# Reading a phenylalanine-rich edge: a two-helix minibinder on Campylobacter YhbN

The surface in question is a stretch of β-strands and their connecting loops, unusually rich in exposed phenylalanine, with acidic residues and lysines scattered around it. It belongs to YhbN, a cell envelope biogenesis protein from Campylobacter, and the binder set against it is a 74-residue minibinder.

Target sequence: MDRARKAIGTLLVFCFLPLFAEQVEVNADNFFADESKFMGEFSGKVKITKGKDVLMADKVIIYFDAKKNPTKYVASGNAKFRVFIKNKTYDGSGSELVYEPAPNLYTINGNGFLHEIESDKKVYGEKITVNQNSGTYNVNSGKKEPVKFIFQVEDKK

Starting binder sequence: MSEEEAEEEIEELEEEMRQLMSGMEKIAEKQERRAKSEEERRRIRQAARLMNAFFVAFYWERLRRILERLEESQ

Structure prediction before any mutation:
Amino acid sequence: MDRARKAIGTLLVFCFLPLFAEQVEVNADNFFADESKFMGEFSGKVKITKGKDVLMADKVIIYFDAKKNPTKYVASGNAKFRVFIKNKTYDGSGSELVYEPAPNLYTINGNGFLHEIESDKKVYGEKITVNQNSGTYNVNSGKKEPVKFIFQVEDKK
Amino acid sequence: MSEEEAEEEIEELEEEMRQLMSGMEKIAEKQERRAKSEEERRRIRQAARLMNAFFVAFYWERLRRILERLEESQ
């Protein structure tokens, strides 16, 4: 019986069950890659899952350096996600989601929304940037909407 | 990090890579069935091979980082 799962930048640990890998699946209508541009692209109802984590978008582009290491991930076209990290659930959405592995930087562009479910913390903005190394947020309203922070009076995480 | 933790991380990475490559193959097969020319089919297979090479490179970088953390903890 699995009563708990923990992810701290490491493998999930089960108390008394054989460890097994999380299911990973990628679905899309089309695929394209261009070696001269160092990029690959999934397009058309893109859905990528890893365990309980889900990402959906119209298109996902992966950029690589000359050594074929990923340098940037761009999910665009009504990007939506739900991820589970350490006992917290995050829902997010925007026109575009960008992840840069080297600085460990996540950016939500275009009507950005980020919701930490358990604490009911909500962030709205035209651009939401999260640097996971420093744990800092940067939120900009853009021209369409004011920046909003919605918090409950509880522990921040 | 313990050796057991590192082994588990490596096994998970290997399985993740296999699942990603399997998903890519399914997408490529569907796209090939819709292709209207042999040139288009060749282009699709070449793109799939390129993306799989990117997945392998990503796996090796992750593996290297796990082994470095294990070595530092010894």

On the target, the strand residues V24 to D34 run through F31 and F32. F38, F42 and F64 add further aromatic surface, and K50, K67 and K68 supply positive charge. The binder offers two helices, called helix 1 and helix 2 below. Everything here, structures and outcomes alike, is computed, so take each claim about binding as a forecast and not a measurement. The starting design is not placed on the target with any confidence, so its contacts can't be named yet.

## M24F and F54P

The first mutant changes M24 in helix 1 to phenylalanine and F54 in helix 2 to proline. Neither old residue has a contact that can be trusted. Does a ring at one position and a proline at the other help?

Result: this mutant is a poorer predicted binder, and the starting design remains the current lead. The model still finds no dependable placement, so no contacts explain the drop. Proline fits badly within a helix, which may be part of the reason.

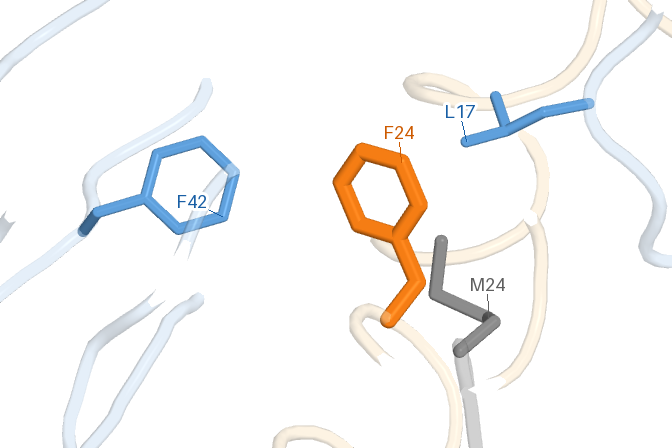
M24F in close-up, old side chain gray, new one orange and target residues L17 and F42 blue, with the old binder laid onto the new pose. Each close-up shows one of several predicted models, with close polar atoms joined by dashes; the text goes by what most predictions agree on, which may be fewer bonds.

## E8M, E15F and I27F

Three helix 1 positions change next: glutamates E8 and E15 become methionine and phenylalanine, and I27 becomes phenylalanine. The old contacts are still unknown. Is a greasier helix 1 what a phenylalanine-rich target wants?

Result: predicted affinity decreases, and the current lead stays as it was. The new side chains can't be assigned reliable contacts either, so the cause is open.

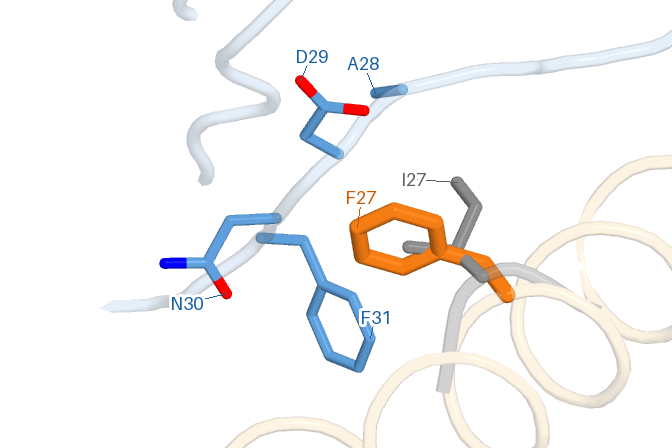
I27F beside target residues A28, D29, N30 and F31, with the old binder laid onto the new pose.

## Q31M and F58R

Here polar Q31, in helix 1, becomes methionine, while F58, in helix 2, becomes arginine. One position gains a nonpolar side chain and the other loses one. Which way does the balance tip?

Result: the pair is predicted to strengthen binding and becomes the current lead. The binder now settles into a pose the model trusts. M31 lies against the target's N30 and F31, and R58 rests on P70. A flexible nonpolar side chain probably suits F31, though the two mutations were not separated.

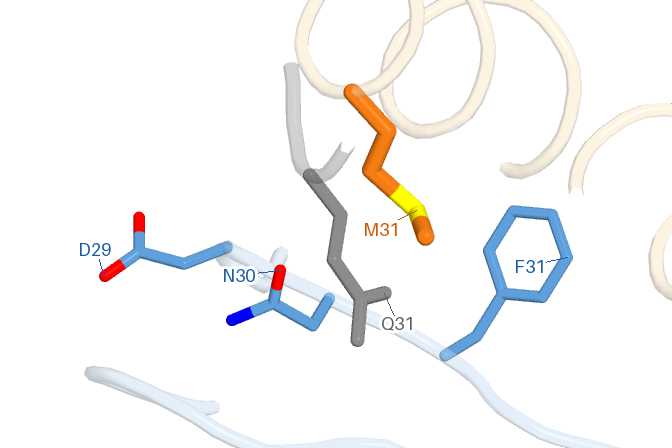
Q31M beside target residues D29, N30 and F31.

## A47N, A48Y and A57G

All three alanines sit in helix 2. In the current lead, A47 and A48 both touch the target's F31, and A57 touches K68. The mutant makes them asparagine, tyrosine and glycine. Can larger side chains fit against F31?

Result: this is a better predicted binder, and all three mutations carry forward. N47 reaches F31 and F32 and its side chain hydrogen-bonds to the backbone of A33. Y48 stays on F31, while G57 makes only slight contact with K67 and K68. Elsewhere, K30 forms a salt bridge with the target's D29. The added aromatic and polar contacts likely help, but no single mutation can take the credit.

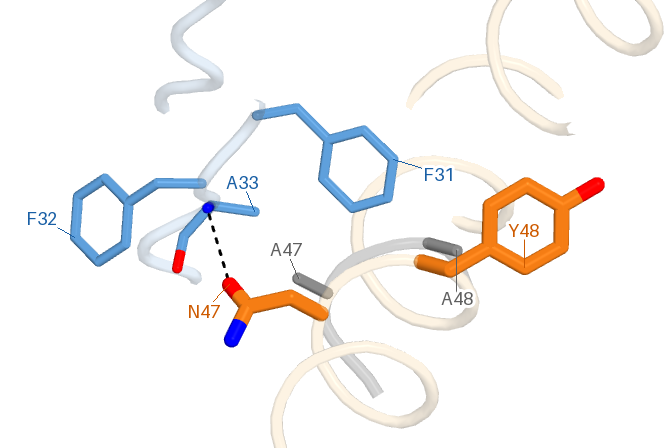
A47N and A48Y beside target residues F31, F32 and A33.

## Q19R and M31E

Q19, in helix 1, lies against the target's Q23 and V24, and its side chain hydrogen-bonds to the backbone of V24. M31 covers N30 and F31. The mutant puts arginine at 19 and glutamate at 31. Can this part of helix 1 accept charge?

Result: predicted affinity decreases by a large margin, and both mutations are dropped. The trusted pose disappears, taking the contacts with it. A charged glutamate is probably a poor partner for F31, although Q19R may share the blame.

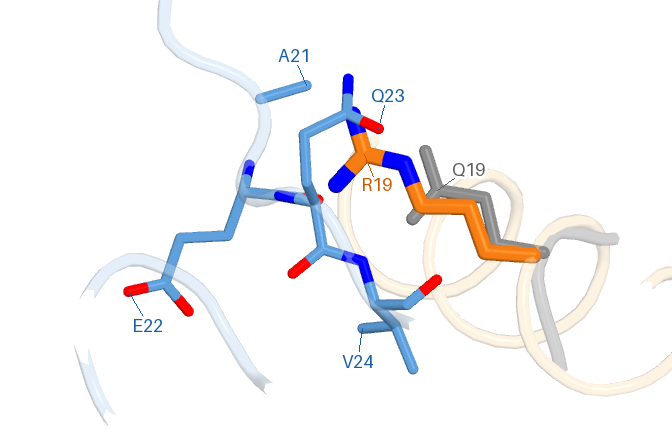
Q19R beside target residues A21, E22, Q23 and V24, with the mutant laid onto the earlier design's pose.

## L20A and M24A

In helix 1 of the current lead, L20 packs against the target's V26 and M24 against F42. Both are cut back to alanine. How much do these two side chains matter?

Result: the double mutant is a far poorer predicted binder, and the lead is unchanged. No reliable contacts remain at either position. Alanine is probably too small to replace the lost nonpolar surface, but the loss can't be divided between the two.

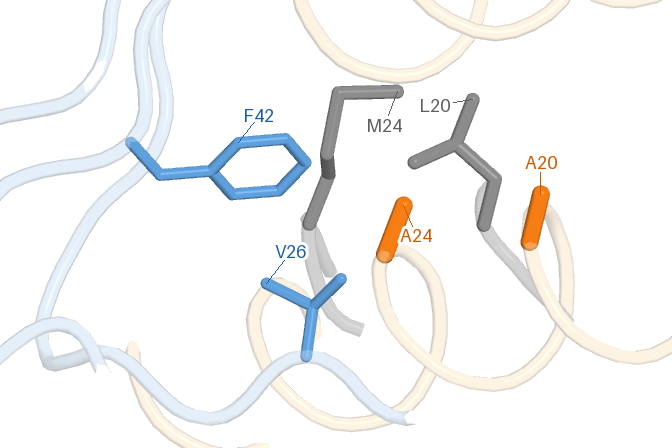
L20A and M24A beside target residues V26 and F42.

## E16D and I27V

These look like gentle changes. E16 touches the target's V24 and forms a salt bridge with K50. I27 is buried among V26, N27, A28, N30, F31 and F42. Aspartate keeps the charge, valine keeps the branched shape, and each is a little smaller. Is that close enough?

Result: it is not, according to the model. The mutant is predicted to weaken binding severely, and the current lead stands. Neither new residue has a contact the model can vouch for. Shortening both side chains may leave them short of their partners, though the mutations were tested only together.

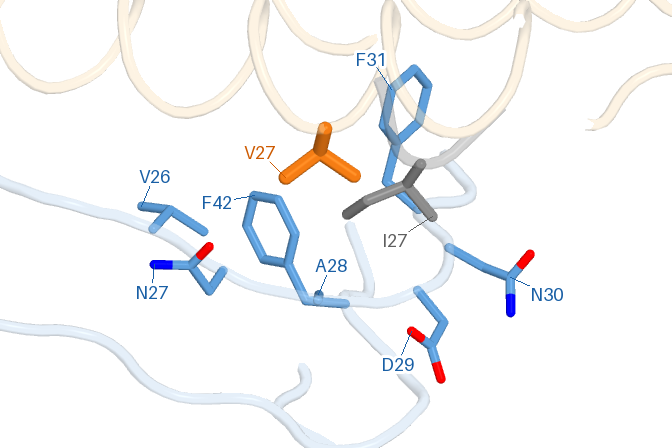
I27V beside target residues V26, N27, A28, D29, N30, F31 and F42.

## L50M, F55I and E61D

The focus moves to helix 2. L50 packs on the target's A33 and E35, F55 on F64, and E61 makes slight contact with K67 and N69. They become methionine, isoleucine and aspartate. Can F55 give up its ring?

Result: this mutant is a poorer predicted binder, though its pose holds, and it is set aside. M50 keeps E35 but loses A33, I55 finds no lasting partner, and D61 grazes only N69. M51 also lets go of F31. Losing the aromatic side chain opposite F64 is a plausible contributor.

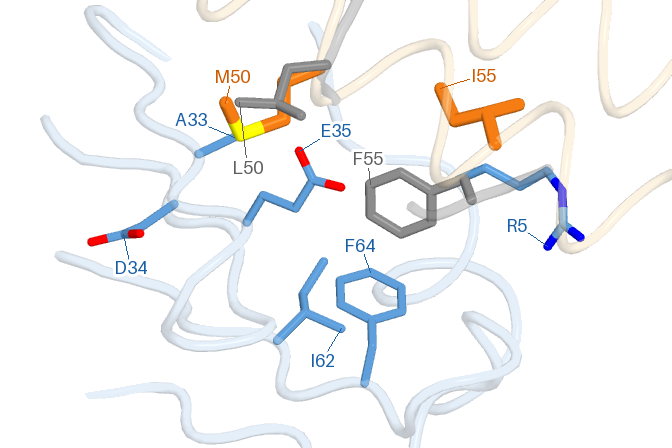
L50M and F55I beside target residues R5, A33, D34, E35, I62 and F64.

## R34L, Y48D, F55W and E61D

R34, near the end of helix 1, hydrogen-bonds to N30 and to the backbone of the target's D29. Y48 covers F31, F55 covers F64, and E61 lightly meets K67 and N69. The replacements are leucine, aspartate, tryptophan and aspartate. Does a bigger ring at 55 make up for the changes around it?

Result: predicted affinity decreases sharply, and the lead is kept. The model loses confidence in the whole pose. Leucine can't form R34's side-chain hydrogen bonds, and aspartate puts charge where Y48 met F31; either could contribute.

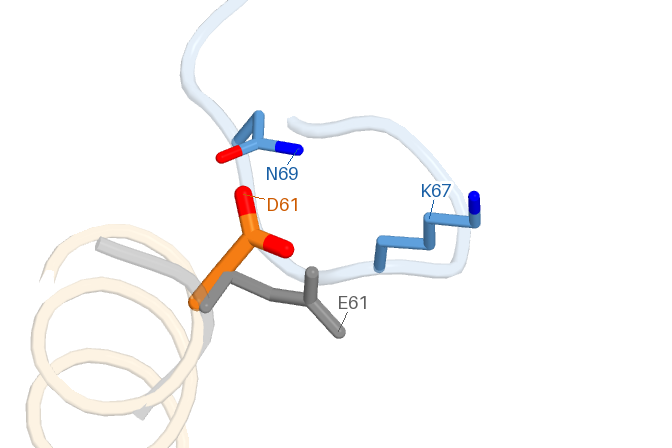
E61D beside target residues K67 and N69, with the mutant laid onto the earlier design's pose.

## I27M and M51F

I27 still holds its broad contact with V26, N27, A28, N30, F31 and F42. Across from it in helix 2, M51 packs on the target's F31, A33, G40 and F42. Methionine replaces the first and phenylalanine the second. Both stay nonpolar, so is the interface indifferent?

Result: this is a much poorer predicted binder, and neither mutation is kept. No dependable pose survives. Since nonpolar character is preserved, size or shape may be the problem, but the contacts can't show which position is at fault.

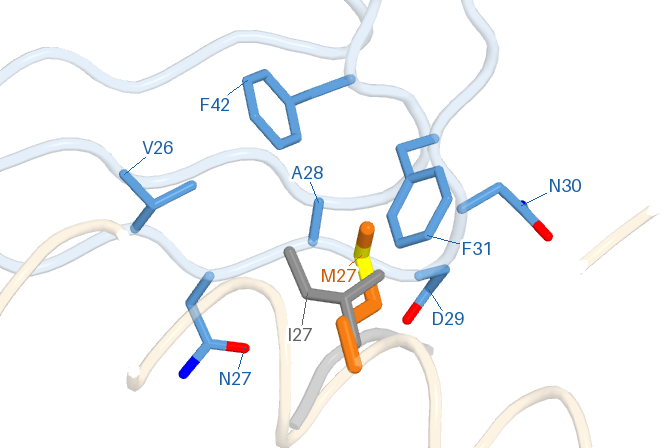
I27M beside target residues V26, N27, A28, D29, N30, F31 and F42, with the mutant laid onto the earlier design's pose.

## L50I and A53G

L50 touches the target's A33 and E35, while A53 only grazes K68. Isoleucine and glycine take their places in helix 2. Can such small changes register at all?

Result: they do, and the mutant is predicted to strengthen binding, so it becomes the current lead. I50 keeps the same two partners and G53 the same faint one. F55 shifts from F64 to F42, M51 loses F31, and N47 loses its hydrogen bond. These contacts don't account for the gain.

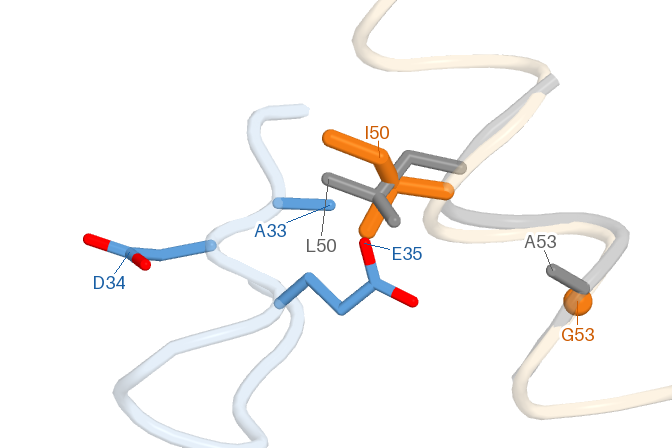
L50I and A53G beside target residues A33, D34 and E35.

## G23S and R58T

G23, in helix 1, has only a light touch on the target's V26. R58, in helix 2, rests on P70. Serine and threonine each bring a small hydroxyl group. Is there anything for them to bond to?

Result: predicted affinity increases, and both mutations join the current lead. S23 packs on V26 and its side chain hydrogen-bonds to that residue's backbone. T58 keeps P70 and bonds likewise to the backbone of K68. Nearby, F54 gains D34, F55 regains F64 and E61 settles on K67. The new hydrogen bonds are a reasonable explanation, with neither mutation isolated.

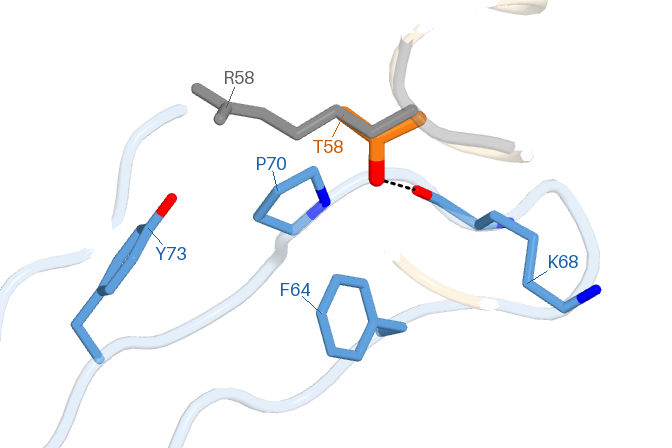
R58T beside target residues F64, K68, P70 and Y73.

## E16Y and I27W

E16 again offers its salt bridge to the target's K50 and its contact with V24, and I27 its wide nonpolar contact. Tyrosine and tryptophan replace them. Do large rings pay off against so many phenylalanines?

Result: the mutant is predicted to weaken binding drastically, and the lead doesn't change. The modelled pose is no longer reliable. Tyrosine can't replace the acidic partner of K50, and tryptophan may be too bulky for I27's place.

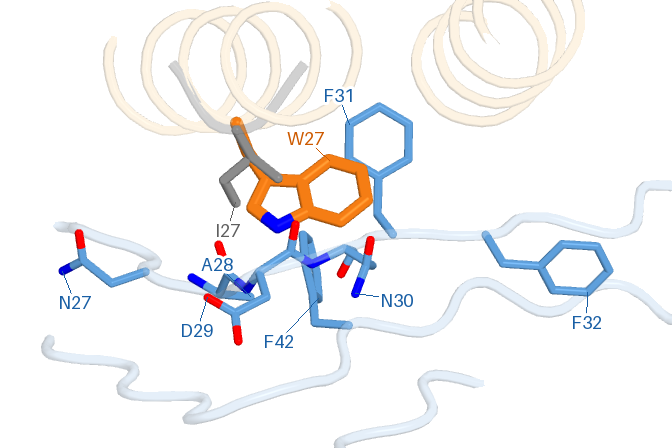
I27W beside target residues N27, A28, D29, N30, F31, F32 and F42, with the mutant laid onto the earlier design's pose.

## E40N, R45E and E61Q

All three positions lie in helix 2. E40 and R45 have no lasting contact with the target, while E61 packs on K67. They become asparagine, glutamate and glutamine. Does an edge position need its charge?

Result: predicted affinity is essentially level, so the current lead is retained. N40 still touches nothing. E45 packs on the target's M1 but brings its negative charge close to D2. Q61 packs on K67 and N69 and hydrogen-bonds to the backbone of K67. The like charges at D2 may offset what Q61 gains.

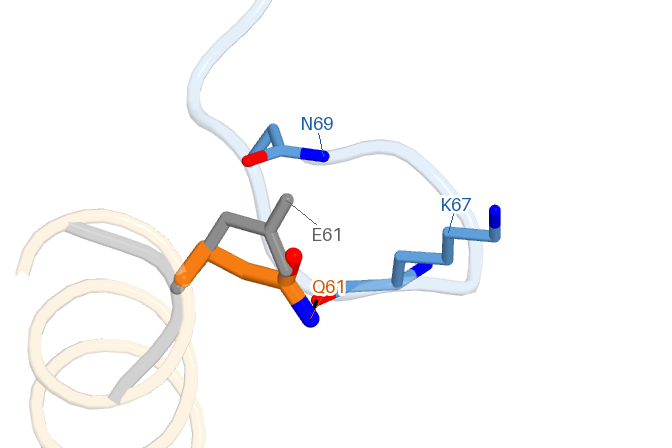
E61Q beside target residues K67 and N69, with the old binder laid onto the new pose.

## A28E, E39R and T58M

A28, in helix 1, packs on the target's F31. In helix 2, E39 touches nothing, and T58 pairs its contact on P70 with a hydrogen bond to the backbone of K68. Glutamate, arginine and methionine replace them. Is that hydrogen bond indispensable?

Result: the mutant ranks about even with the lead, which stays in place. E28 still meets F31, R39 remains without a partner, and M58 keeps P70 but can't make the side-chain bond. N47 regains its bond to the backbone of A33, which may compensate.

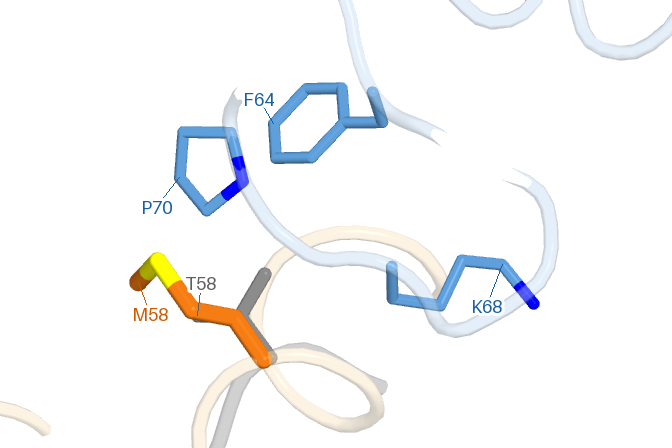
T58M beside target residues F64, K68 and P70.

## M31I, Y48F and F54Y

M31 packs on the target's N30 and F31, and Y48 on F31. F54 is spread over D34, E35, F38, M39, F64 and K68. Isoleucine, phenylalanine and tyrosine replace them, so one hydroxyl leaves and another arrives. Does the interface notice?

Result: it is a far poorer predicted binder, and all three mutations are discarded. Yet much of the contact survives: I31 adds D29, F48 stays on F31, and Y54 keeps F38, F64 and K68. Y54 does lose D34, E35 and M39, and I27 loses A28 and N30. The added polar hydroxyl at 54 may fit poorly, but these contacts only partly explain so large a fall.

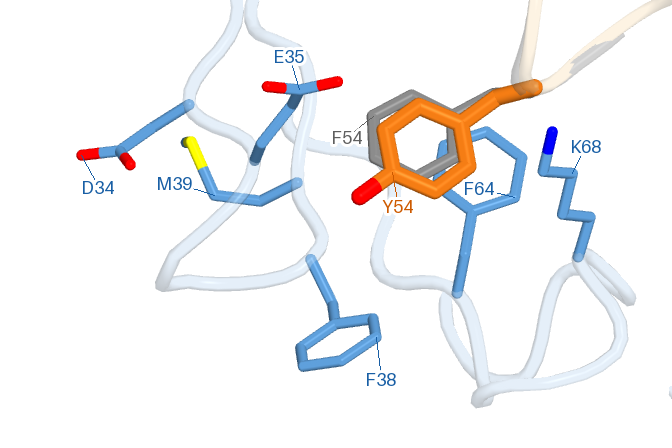
F54Y beside target residues D34, E35, F38, M39, F64 and K68, with the old binder laid onto the new pose.

## E15I, M24L, E61Q and E72A

In helix 1, E15 has no lasting contact and M24 packs on the target's F42. In helix 2, E61 sits on K67 and E72 touches nothing. They become isoleucine, leucine, glutamine and alanine. Can this mix improve the lead?

Result: this mutant is a better predicted binder and becomes the current lead. I15 now packs on P18 and A21, L24 covers both F31 and F42, and Q61 reaches K67 and N69. A72 remains without contact, and F55 gives up I62. The extra nonpolar contact from I15 and L24 probably helps, though the four mutations came together.

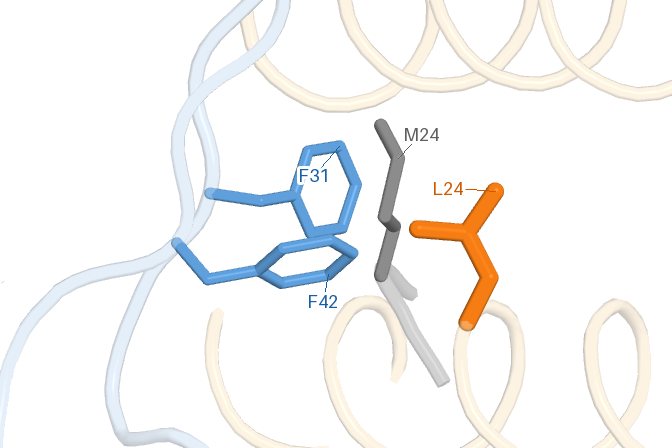
M24L beside target residues F31 and F42.

## The best design and what this target wants

That last mutant is the overall best, and it is a far better predicted binder than the starting design.

Final binder sequence: MSEEEAEEEIEELEIEMRQLMSSLEKIAEKMERRAKSEEERRRIRQNYRIMNGFFVGTYWQRLRRILERLEASQ

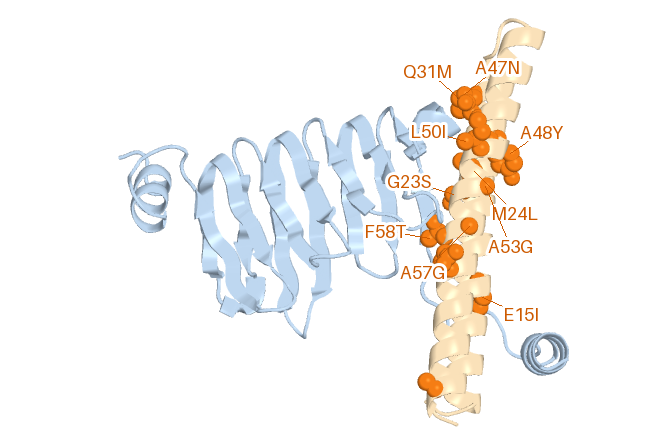
The whole final complex, with the target pale blue, the binder pale orange and the side chains that differ from the start shown as orange spheres.

The predictions favor a nonpolar core built around the target's F31 and F42. In helix 1, I27 is its broadest contact: phenylalanine, valine, methionine and tryptophan all accompany losses there, though always with other mutations. Leucine at 24 and methionine at 31 suit the same surface, while mutants with alanine at 24, or glutamate or isoleucine at 31, fare worse. In helix 2, the favored set is Y48, I50, M51, F54 and F55. The tested replacements for the two phenylalanines all coincide with poorer predictions.

Around that core, the predictions favor polar side chains with specific partners: E16 for K50, Q19 for the backbone of V24, S23 for the backbone of V26, and R34 for D29 and N30. N47 adds polar contact near F31 and F32. Positions 58 and 61 look more forgiving, since methionine at 58 and glutamine at 61 each appear in a mutant that holds level.

What to avoid, on this evidence, is acidic charge facing F31 from positions 31 or 48, proline within helix 2, and the assumption that a larger ring always suits an aromatic surface. Most of these mutations were tested in company, so each lesson is a guide to the next single-mutation test, not a settled rule.